Researcher: The target is the cellobiose-specific IIA component of a Halobacteroidaceae phosphotransferase system, or possibly one domain of it: MSQQVNLNKVAFNITLHGGNAKDLAHDALKAAKEGNNERAENLLEEAREEFNKGHEVQSQAMKQDDKEDKVYTNMLLAHAMDHLMAAKSEMVLIEELIELHQKVEG

The starting binder is this nanobody: QVQLVETGGGLVQAGGSLRLSCATSGFDISKFEMGWYRQAPGKERELVASIRSRGRTNYADSVKGRFTISRDNAKNTISLEMNSLKPDDTAVYYCNIVGIEDIFGDNWGQGTQVTVSS

In silico complex, binder last:
């Protein structure tokens, strides 16, 4: 018997990993501006891994809860999912900014 | 469903070698940092080696230079080559996704026993 998913724990972990992804992406941009492209690439790798962890937690929770808890109305979960998507959008833009910075500088 | 199956353990004499393998299913390992952990009797499970999605590795000081972690994303497997084994390496070895090991419920595998005799 699988364990019952705690939606508050899920929401917390989604928020944590989304926030980590965003912070790492900003750190990558800072490293790129300082000319440290190897560190920037490593930080982007870590940012993508953090986003993927948040996304996986969300995905597994959805698969495990096929009842309809009707898109469960927990406000904390809804905020966490919005936060994760905002982090993804921000990461995509940061990656473009790094690429642009490298073209301008190089 | 995330599933992890560890194999390759056994009894070896000190100084010997083993190669552990972790077969994964239910997720795309190419997206994650993966790790090998070990747990000796009465001790907490500890990370001994990890490998990032693009292949960068990290090792606990106690195994650095002796263990090598690798990944084969096409086969959904992670491996651990263990050389110059010591009695202190005796433990059950497990693999998992680093950072979300316990969030997927009971996705830890049964592990594979490594016993190093002196």
């Amino acid at each position: 018997m699988s364990q019952q998913v705690n939606l508050n724990k899920v929401a917390f972990n989604i928020t944590l990993h989304g926030g980590n992804a965003k912070d790492l992406a900003h750190d990558a941009l800072k490293a790129a501006k300082e000319g440290n492209n190897e560190r920037a690439e490593n930080l982007l790798e870590e940012a993508r891994e953090e986003f993927n962890k948040g996304h996986e937690v969300q995905s597994q929770a959805m698969k495990q809860d096929d009842k309809e808890d009707k898109v469960y109305t927990n406000m904390l979960l809804a905020h966490a999912m919005d936060h994760l998507m905002a982090a993804k959008s921000e990461m995509v833009l940061i990656e473009e900014l790094i690429e642009l910075h490298q073209k301008v500088e190089g | 469903q995330v599933q992890l199956v560890e194999t390759g353990g056994g009894l070896v004499q000190a100084g010997g070698s083993l190669r552990l393998s972790c077969a994964t299913s239910g997720f795309d390992i190419s997206k994650f940092e993966m790790g090998w952990y070990r747990q000796a009797p009465g001790k907490e499970r500890e990370l001994v080696a990890s490998i990032r999605s693009r292949g960068r590795t990290n090792y606990a000081d106690s195994v650095k230079g002796r263990f090598t972690i690798s990944r084969d994303n096409a086969k959904n497997t992670i491996s651990l080559e263990m050389n110059s084994l010591k009695p202190d390496d005796t433990a059950v070895y497990y693999c998992n996704i680093v950072g979300i090991e316990d969030i997927f419920g009971d996705n830890w595998g049964q592990g594979t026993q490594v016993t190093v005799s002196s």

Where does it sit?

Modeller: On a helical surface. Numbering each chain sequentially, the target offers an acidic patch of Glu41, Glu45, Glu46 and Glu49, which faces the binder's CDR2 loop. CDR1 lies by target Asn52, while CDR3 reaches from target Asn13 and His17 across to Lys53, Val57 and Gln60. All structures and changes in binding here come from computer prediction, with no laboratory measurement.

Researcher: Take E33Q. Binder Glu33, in CDR1, sits close to target Glu49.

Modeller: This variant is a better predicted binder and becomes the running best. Gln33 only grazes target Glu49 and Lys53, so the benefit probably comes from removing repulsion between like charges. Binder Phe104 also gains contact with target Gln64.

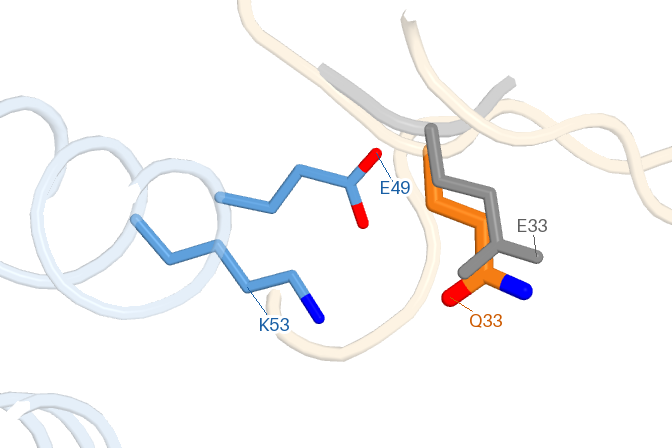
E33Q beside target Glu49 and Lys53, with the old side chain gray, the new one orange and target residues blue. In every panel, a dashed line is a polar contact in that particular model; the discussion ignores those that don't recur across predictions.

Researcher: What about Q33Y+R52N+F104Y? Besides changing Gln33, it replaces binder Arg52, salt-bridged to target Glu49, and Phe104, which rests on target Val10, Gln60, Ala61 and Gln64.

Modeller: It is a much poorer predicted binder, with no reliable placement on the target. Losing the salt bridge may matter, but the edits cannot be separated.

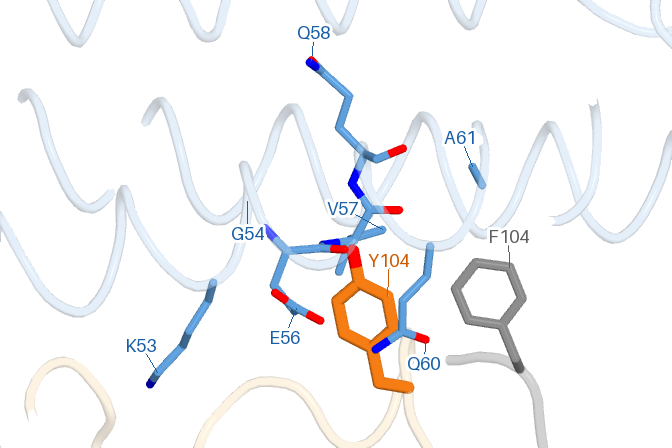
F104Y overlaid on the earlier design's pose, near target Val57, Gln60 and Ala61.

Researcher: And Q33R+R52S+V98E? The binder's Gln33 and Arg52 lie by target Glu49, and Val98 in CDR3 hydrogen-bonds through the backbone with target Lys53.

Modeller: Again a far poorer predicted binder, and its position is uncertain. Arginine at 33 evidently does not make up for the other changes, though it brings positive charge near the acidic patch.

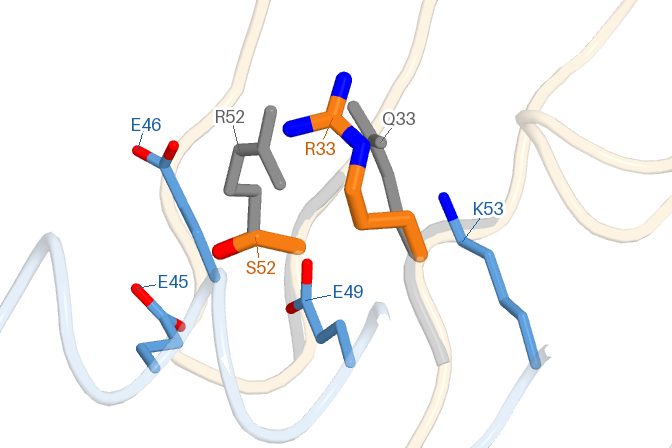
Q33R and R52S overlaid on the earlier design's pose, with target Glu45, Glu46, Glu49 and Lys53.

Researcher: Consider F32H+R54Y+I103F. Binder Phe32 touches target Asn52, Lys53 and Glu56; Arg54 pairs with target Glu41; Ile103 meets target Asn13 and Val57.

Modeller: The result is a poorer predicted binder. His32 loses target Lys53, Tyr54 lies against Glu45 and Glu49, and Phe103 shifts to Val10, Val57 and Gln60. The salt bridges from binder position 54 to target Glu41 and binder Arg56 to target Glu45 both disappear, so weaker charge pairing is a plausible contributor.

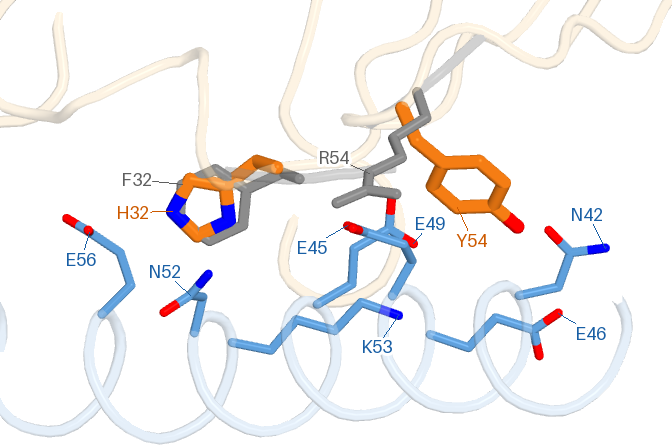
R54Y and F32H with target Glu45, Glu49, Asn52, Lys53 and Glu56.

Researcher: What does R52G do alone? Binder Arg52 lies against target Glu46 and forms the salt bridge with Glu49.

Modeller: It makes a much poorer predicted binder, with no dependable pose. Glycine removes both reach and positive charge, and loosens the backbone. This suggests Arg52 is an anchor, whose loss could also account for the earlier variants lacking it.

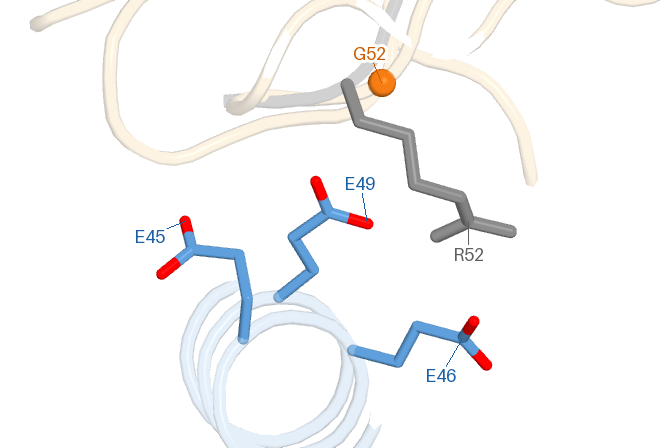
R52G beside target Glu45, Glu46 and Glu49.

Researcher: How about G26Y+F32H+I100F? Binder Gly26 has no stable contact, Phe32 lies over target Asn52, Lys53 and Glu56, and Ile100 touches target His17, Lys53, Glu56 and Val57.

Modeller: This is a better predicted binder, and all three edits join E33Q in the running best. Tyr26 makes a backbone hydrogen bond with target Lys63, His32 retains only Asn52, and Phe100 trades His17 for Gln60. Binder Phe27 now meets target Glu56, binder Ile97 meets target Lys53, and binder Glu101 hydrogen-bonds to target Asn13, though a few other contacts go. The broad ring at 100 may cover the helix better, but this variant cannot apportion credit.

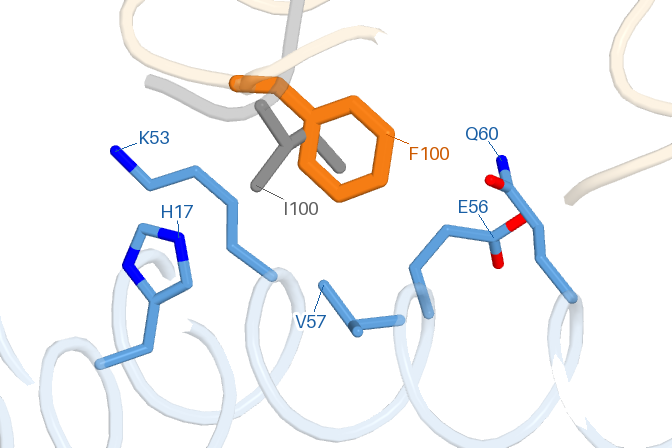
I100F with target His17, Lys53, Glu56, Val57 and Gln60.

Researcher: From there, take S53K+F100L+I103L. Binder Ser53 hydrogen-bonds to target Glu49, Phe100 covers the stretch from target Lys53 to Gln60, and Ile103 now sits on target Lys9, Val10 and Asn13.

Modeller: A far poorer predicted binder results, without a trustworthy pose. Lysine may be too long for the serine's close hydrogen bonding, and the leucines keep hydrophobicity while changing shape. Any of these could be responsible.

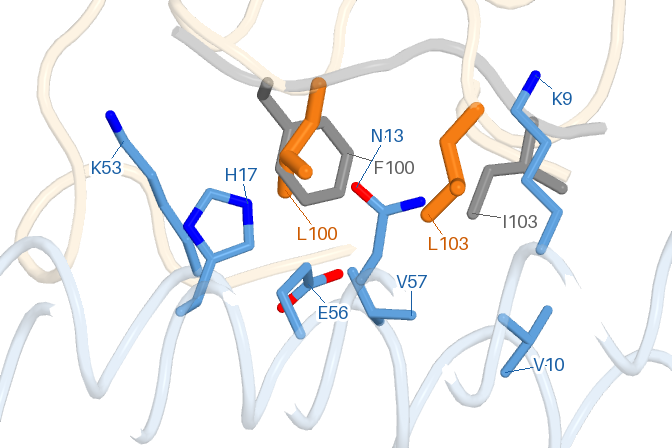
F100L and I103L with target Lys9, Val10, Asn13, Lys53, Glu56 and Val57.

Researcher: And I103G by itself, removing the binder side chain that touches target Lys9, Val10 and Asn13?

Modeller: That too is a much poorer predicted binder, with no settled placement. The isoleucine probably supplies needed nonpolar contact, and glycine may also make CDR3 too flexible.

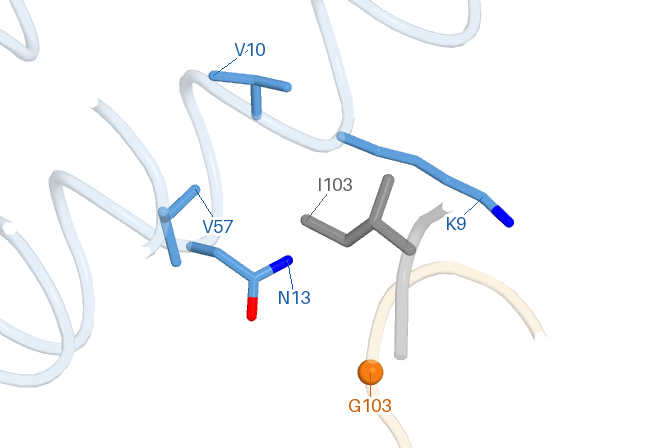
I103G overlaid on the earlier design's pose, with target Lys9, Val10, Asn13 and Val57.

Researcher: What of S53G+R56K+E101P? Binder Ser53 bonds to target Glu49, Arg56 touches target Asn42 and pairs with Glu45, and Glu101 bonds to target Asn13.

Modeller: The variant is a far poorer predicted binder. Gly53 merely brushes target Glu45 and Glu49, Lys56 holds no lasting contact, and Pro101 rests on Asn13 and Val57 without the hydrogen bond. Binder Phe100 also loses target Lys53. The lost polar bonds probably add up, and keeping a positive charge at 56 does not preserve its salt bridge here.

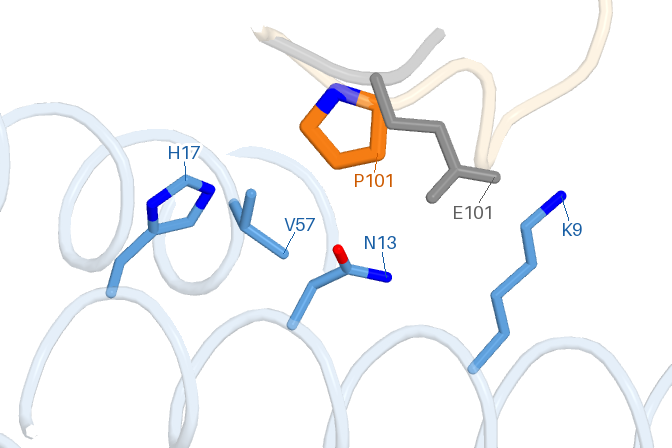
E101P near target Lys9, Asn13, His17 and Val57.

Researcher: Suppose CDR3 takes I97L+I103F+F104Y. Binder Ile97 touches target Lys53, Ile103 sits by target Val10, and Phe104 spans target Val10, Gln60, Ala61 and Gln64.

Modeller: It comes out a much poorer predicted binder, and the complex is uncertain. Enlarging neighbouring side chains might crowd the loop, but there are no reliable contacts to confirm that.

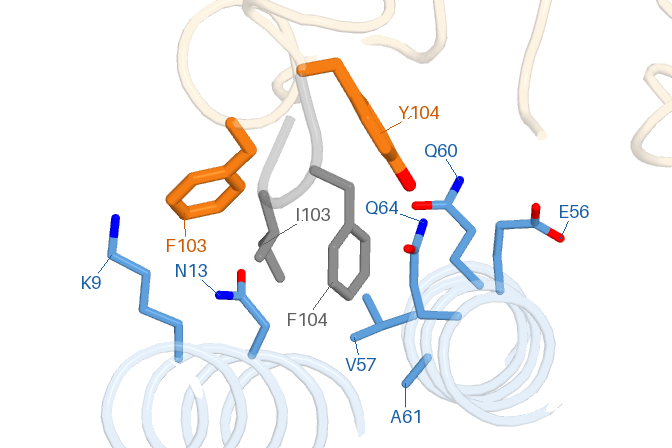
F104Y and I103F overlaid on the earlier design's pose, with target Lys9, Asn13, Val57, Gln60, Ala61 and Gln64.

Researcher: Then R54Y+F100I+F104Y? Binder Arg54 pairs with target Glu41, while Phe100 and Phe104 both lean on target Gln60 and nearby residues.

Modeller: This is a far poorer predicted binder, although Tyr104 adds hydrogen bonds to the target backbone at Val57 and Ala61. Ile100 exchanges Gln60 for His17, and Tyr54 touches Glu45 and Glu46 without a salt bridge. Binder Arg52 loses its packing against those glutamates, and binder Arg56 leaves target Asn42. The new bonds apparently cannot offset the losses.

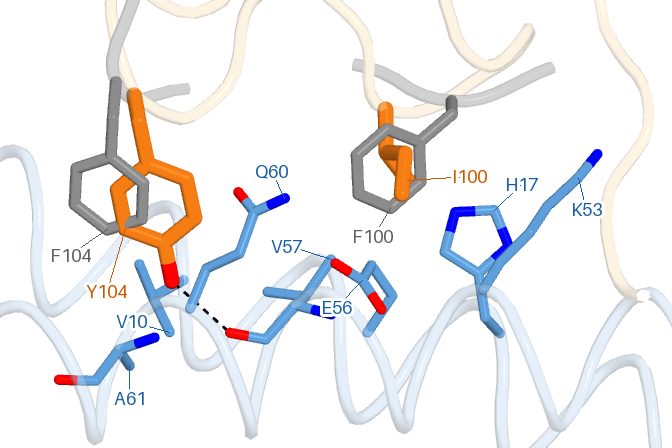
F104Y and F100I with target Val10, His17, Lys53, Val57, Gln60 and Ala61.

Researcher: What about only F100I, restoring the original residue where the binder's ring contacts target Lys53, Glu56, Val57 and Gln60?

Modeller: Even alone, it gives a much poorer predicted binder. Ile100 again touches target His17 instead of Gln60. Binder Ile103 and Phe104 gain target Val57, but the Ile97 contact with target Lys53, the Glu101 bond to target Asn13 and the Ile103 contact with target Lys9 vanish. Phe100 therefore matters in this background, probably by positioning the loop as well as covering the helix.

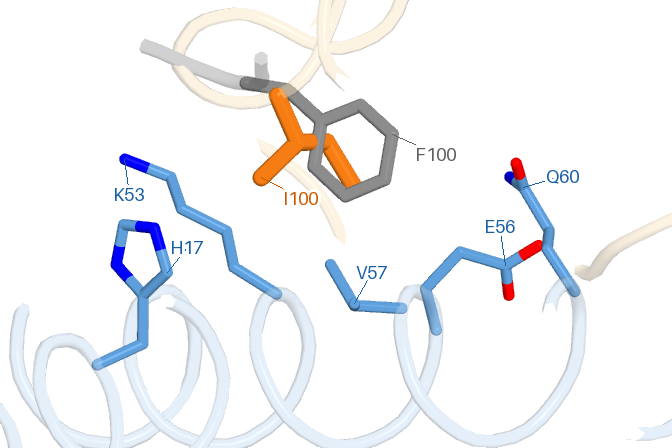
F100I with target His17, Lys53, Glu56, Val57 and Gln60.

Researcher: And F104L? Binder Phe104 lies across target Val10, Gln60, Ala61 and Gln64.

Modeller: Leucine there yields a far poorer predicted binder that cannot be placed with confidence. Hydrophobicity alone seems insufficient, and a flat ring may be needed to span these residues.

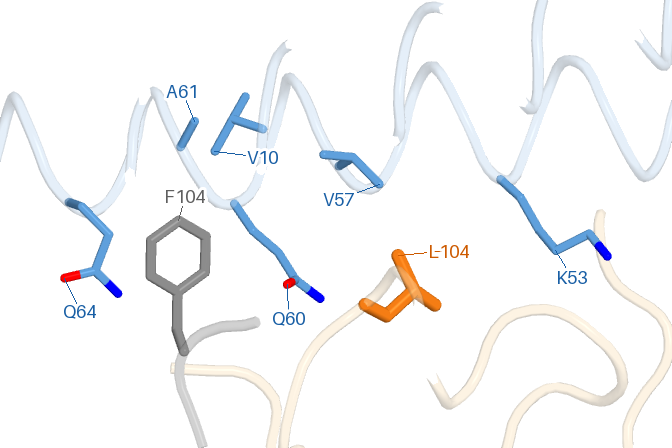
F104L overlaid on the earlier design's pose, with target Val10, Gln60, Ala61 and Gln64.

Researcher: In CDR1, consider K31N. Binder Lys31 touches target Asn52 and shares a backbone hydrogen bond with it.

Modeller: It is a poorer predicted binder. Asn31 keeps the contact but loses the bond, and in CDR3, Ile97 lets go of target Lys53 and Glu101 of target Asn13. A small shift of the whole nanobody could explain those distant losses.

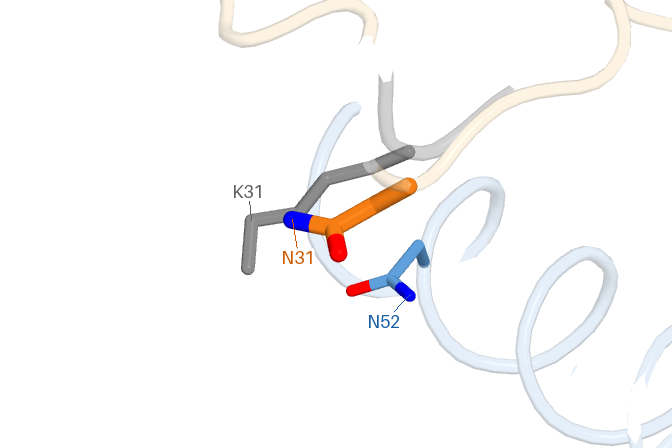
K31N beside target Asn52.

Researcher: How does Y26E+I97Y+F104L fare? Binder Tyr26 has its backbone bond with target Lys63, Ile97 meets target Lys53, and Phe104 covers the patch around target Ala61.

Modeller: It is a much poorer predicted binder, with no credible pose. F104L causes a large drop by itself, so we learn little about the other edits except that they do not rescue it.

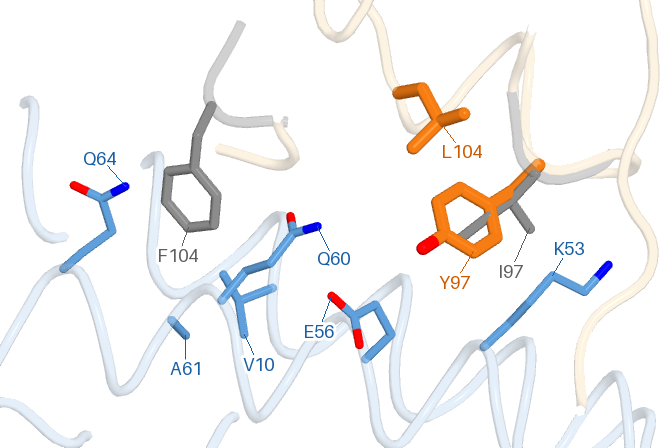
F104L and I97Y overlaid on the earlier design's pose, with target Val10, Lys53, Gln60, Ala61 and Gln64.

Researcher: What about H32F+G55N+I103L? Binder His32 touches target Asn52, Gly55 skims target Glu45, and Ile103 contacts target Lys9, Val10 and Asn13.

Modeller: The combination is a far poorer predicted binder, and its docking is unresolved. Asparagine might disturb the CDR2 turn, or leucine might fit badly at 103, but neither is tested alone.

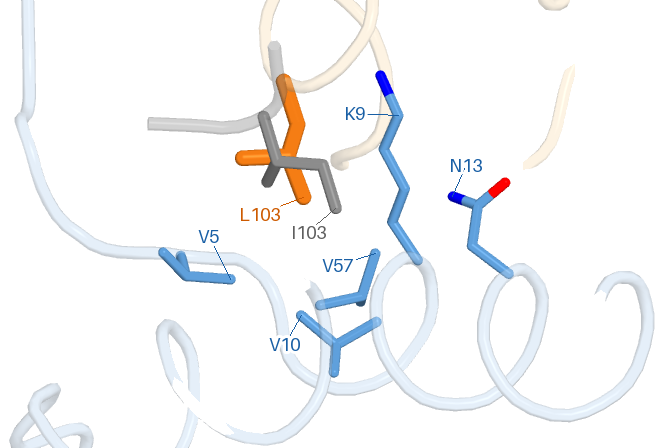
I103L near target Lys9, Val10, Asn13 and Val57.

Researcher: And R52L+R54N+R56F? These binder arginines form salt bridges with target Glu49, Glu41 and Glu45, respectively.

Modeller: Replacing them makes a much poorer predicted binder with no convincing pose. Neutral side chains cannot balance the acidic patch, which is the likely cause, although losing Arg52 alone might suffice.

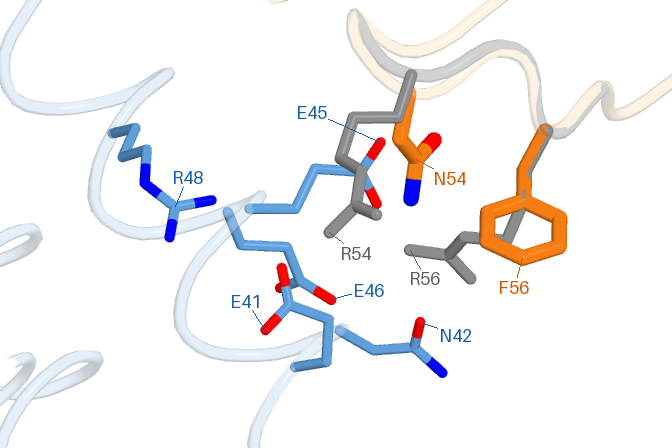
R54N and R56F overlaid on the earlier design's pose, with target Glu41, Asn42, Glu45, Glu46 and Arg48.

Researcher: Which design is best overall?

Modeller: The one carrying G26Y+F32H+E33Q+I100F. It is a far better predicted binder than the start, though its modelled interface is only moderately certain. Its sequence is: QVQLVETGGGLVQAGGSLRLSCATSYFDISKHQMGWYRQAPGKERELVASIRSRGRTNYADSVKGRFTISRDNAKNTISLEMNSLKPDDTAVYYCNIVGFEDIFGDNWGQGTQVTVSS

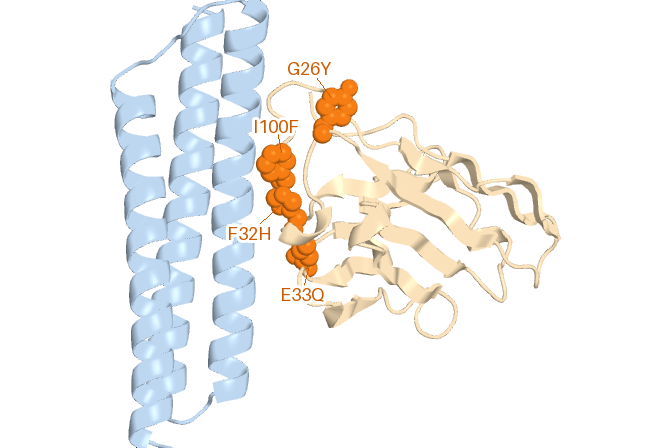
The final complex, with the target pale blue, the binder pale orange and side chains that differ from the start as orange spheres.

Researcher: So what does this target want from a binder?

Modeller: The predictions favor positive charge over the acidic patch and well-fitted hydrophobic side chains beside it. In CDR2, that means Arg52 facing target Glu49, supported by Arg54, Arg56 and a small hydrogen-bonding Ser53, though only Arg52 is tested alone. In CDR1, they favor neutral glutamine at 33 and lysine at 31. Tyr26 and His32 belong to the best design, but their separate value is unknown.

In CDR3, they favor phenylalanine at 100 over target Lys53 to Gln60, isoleucine at 103 against target Lys9, Val10 and Asn13, and phenylalanine at 104 between target Val10 and Gln64. They argue against negative charge beside target Glu49, glycine at binder positions 52 or 103, and swapping either CDR3 phenylalanine for a smaller aliphatic side chain.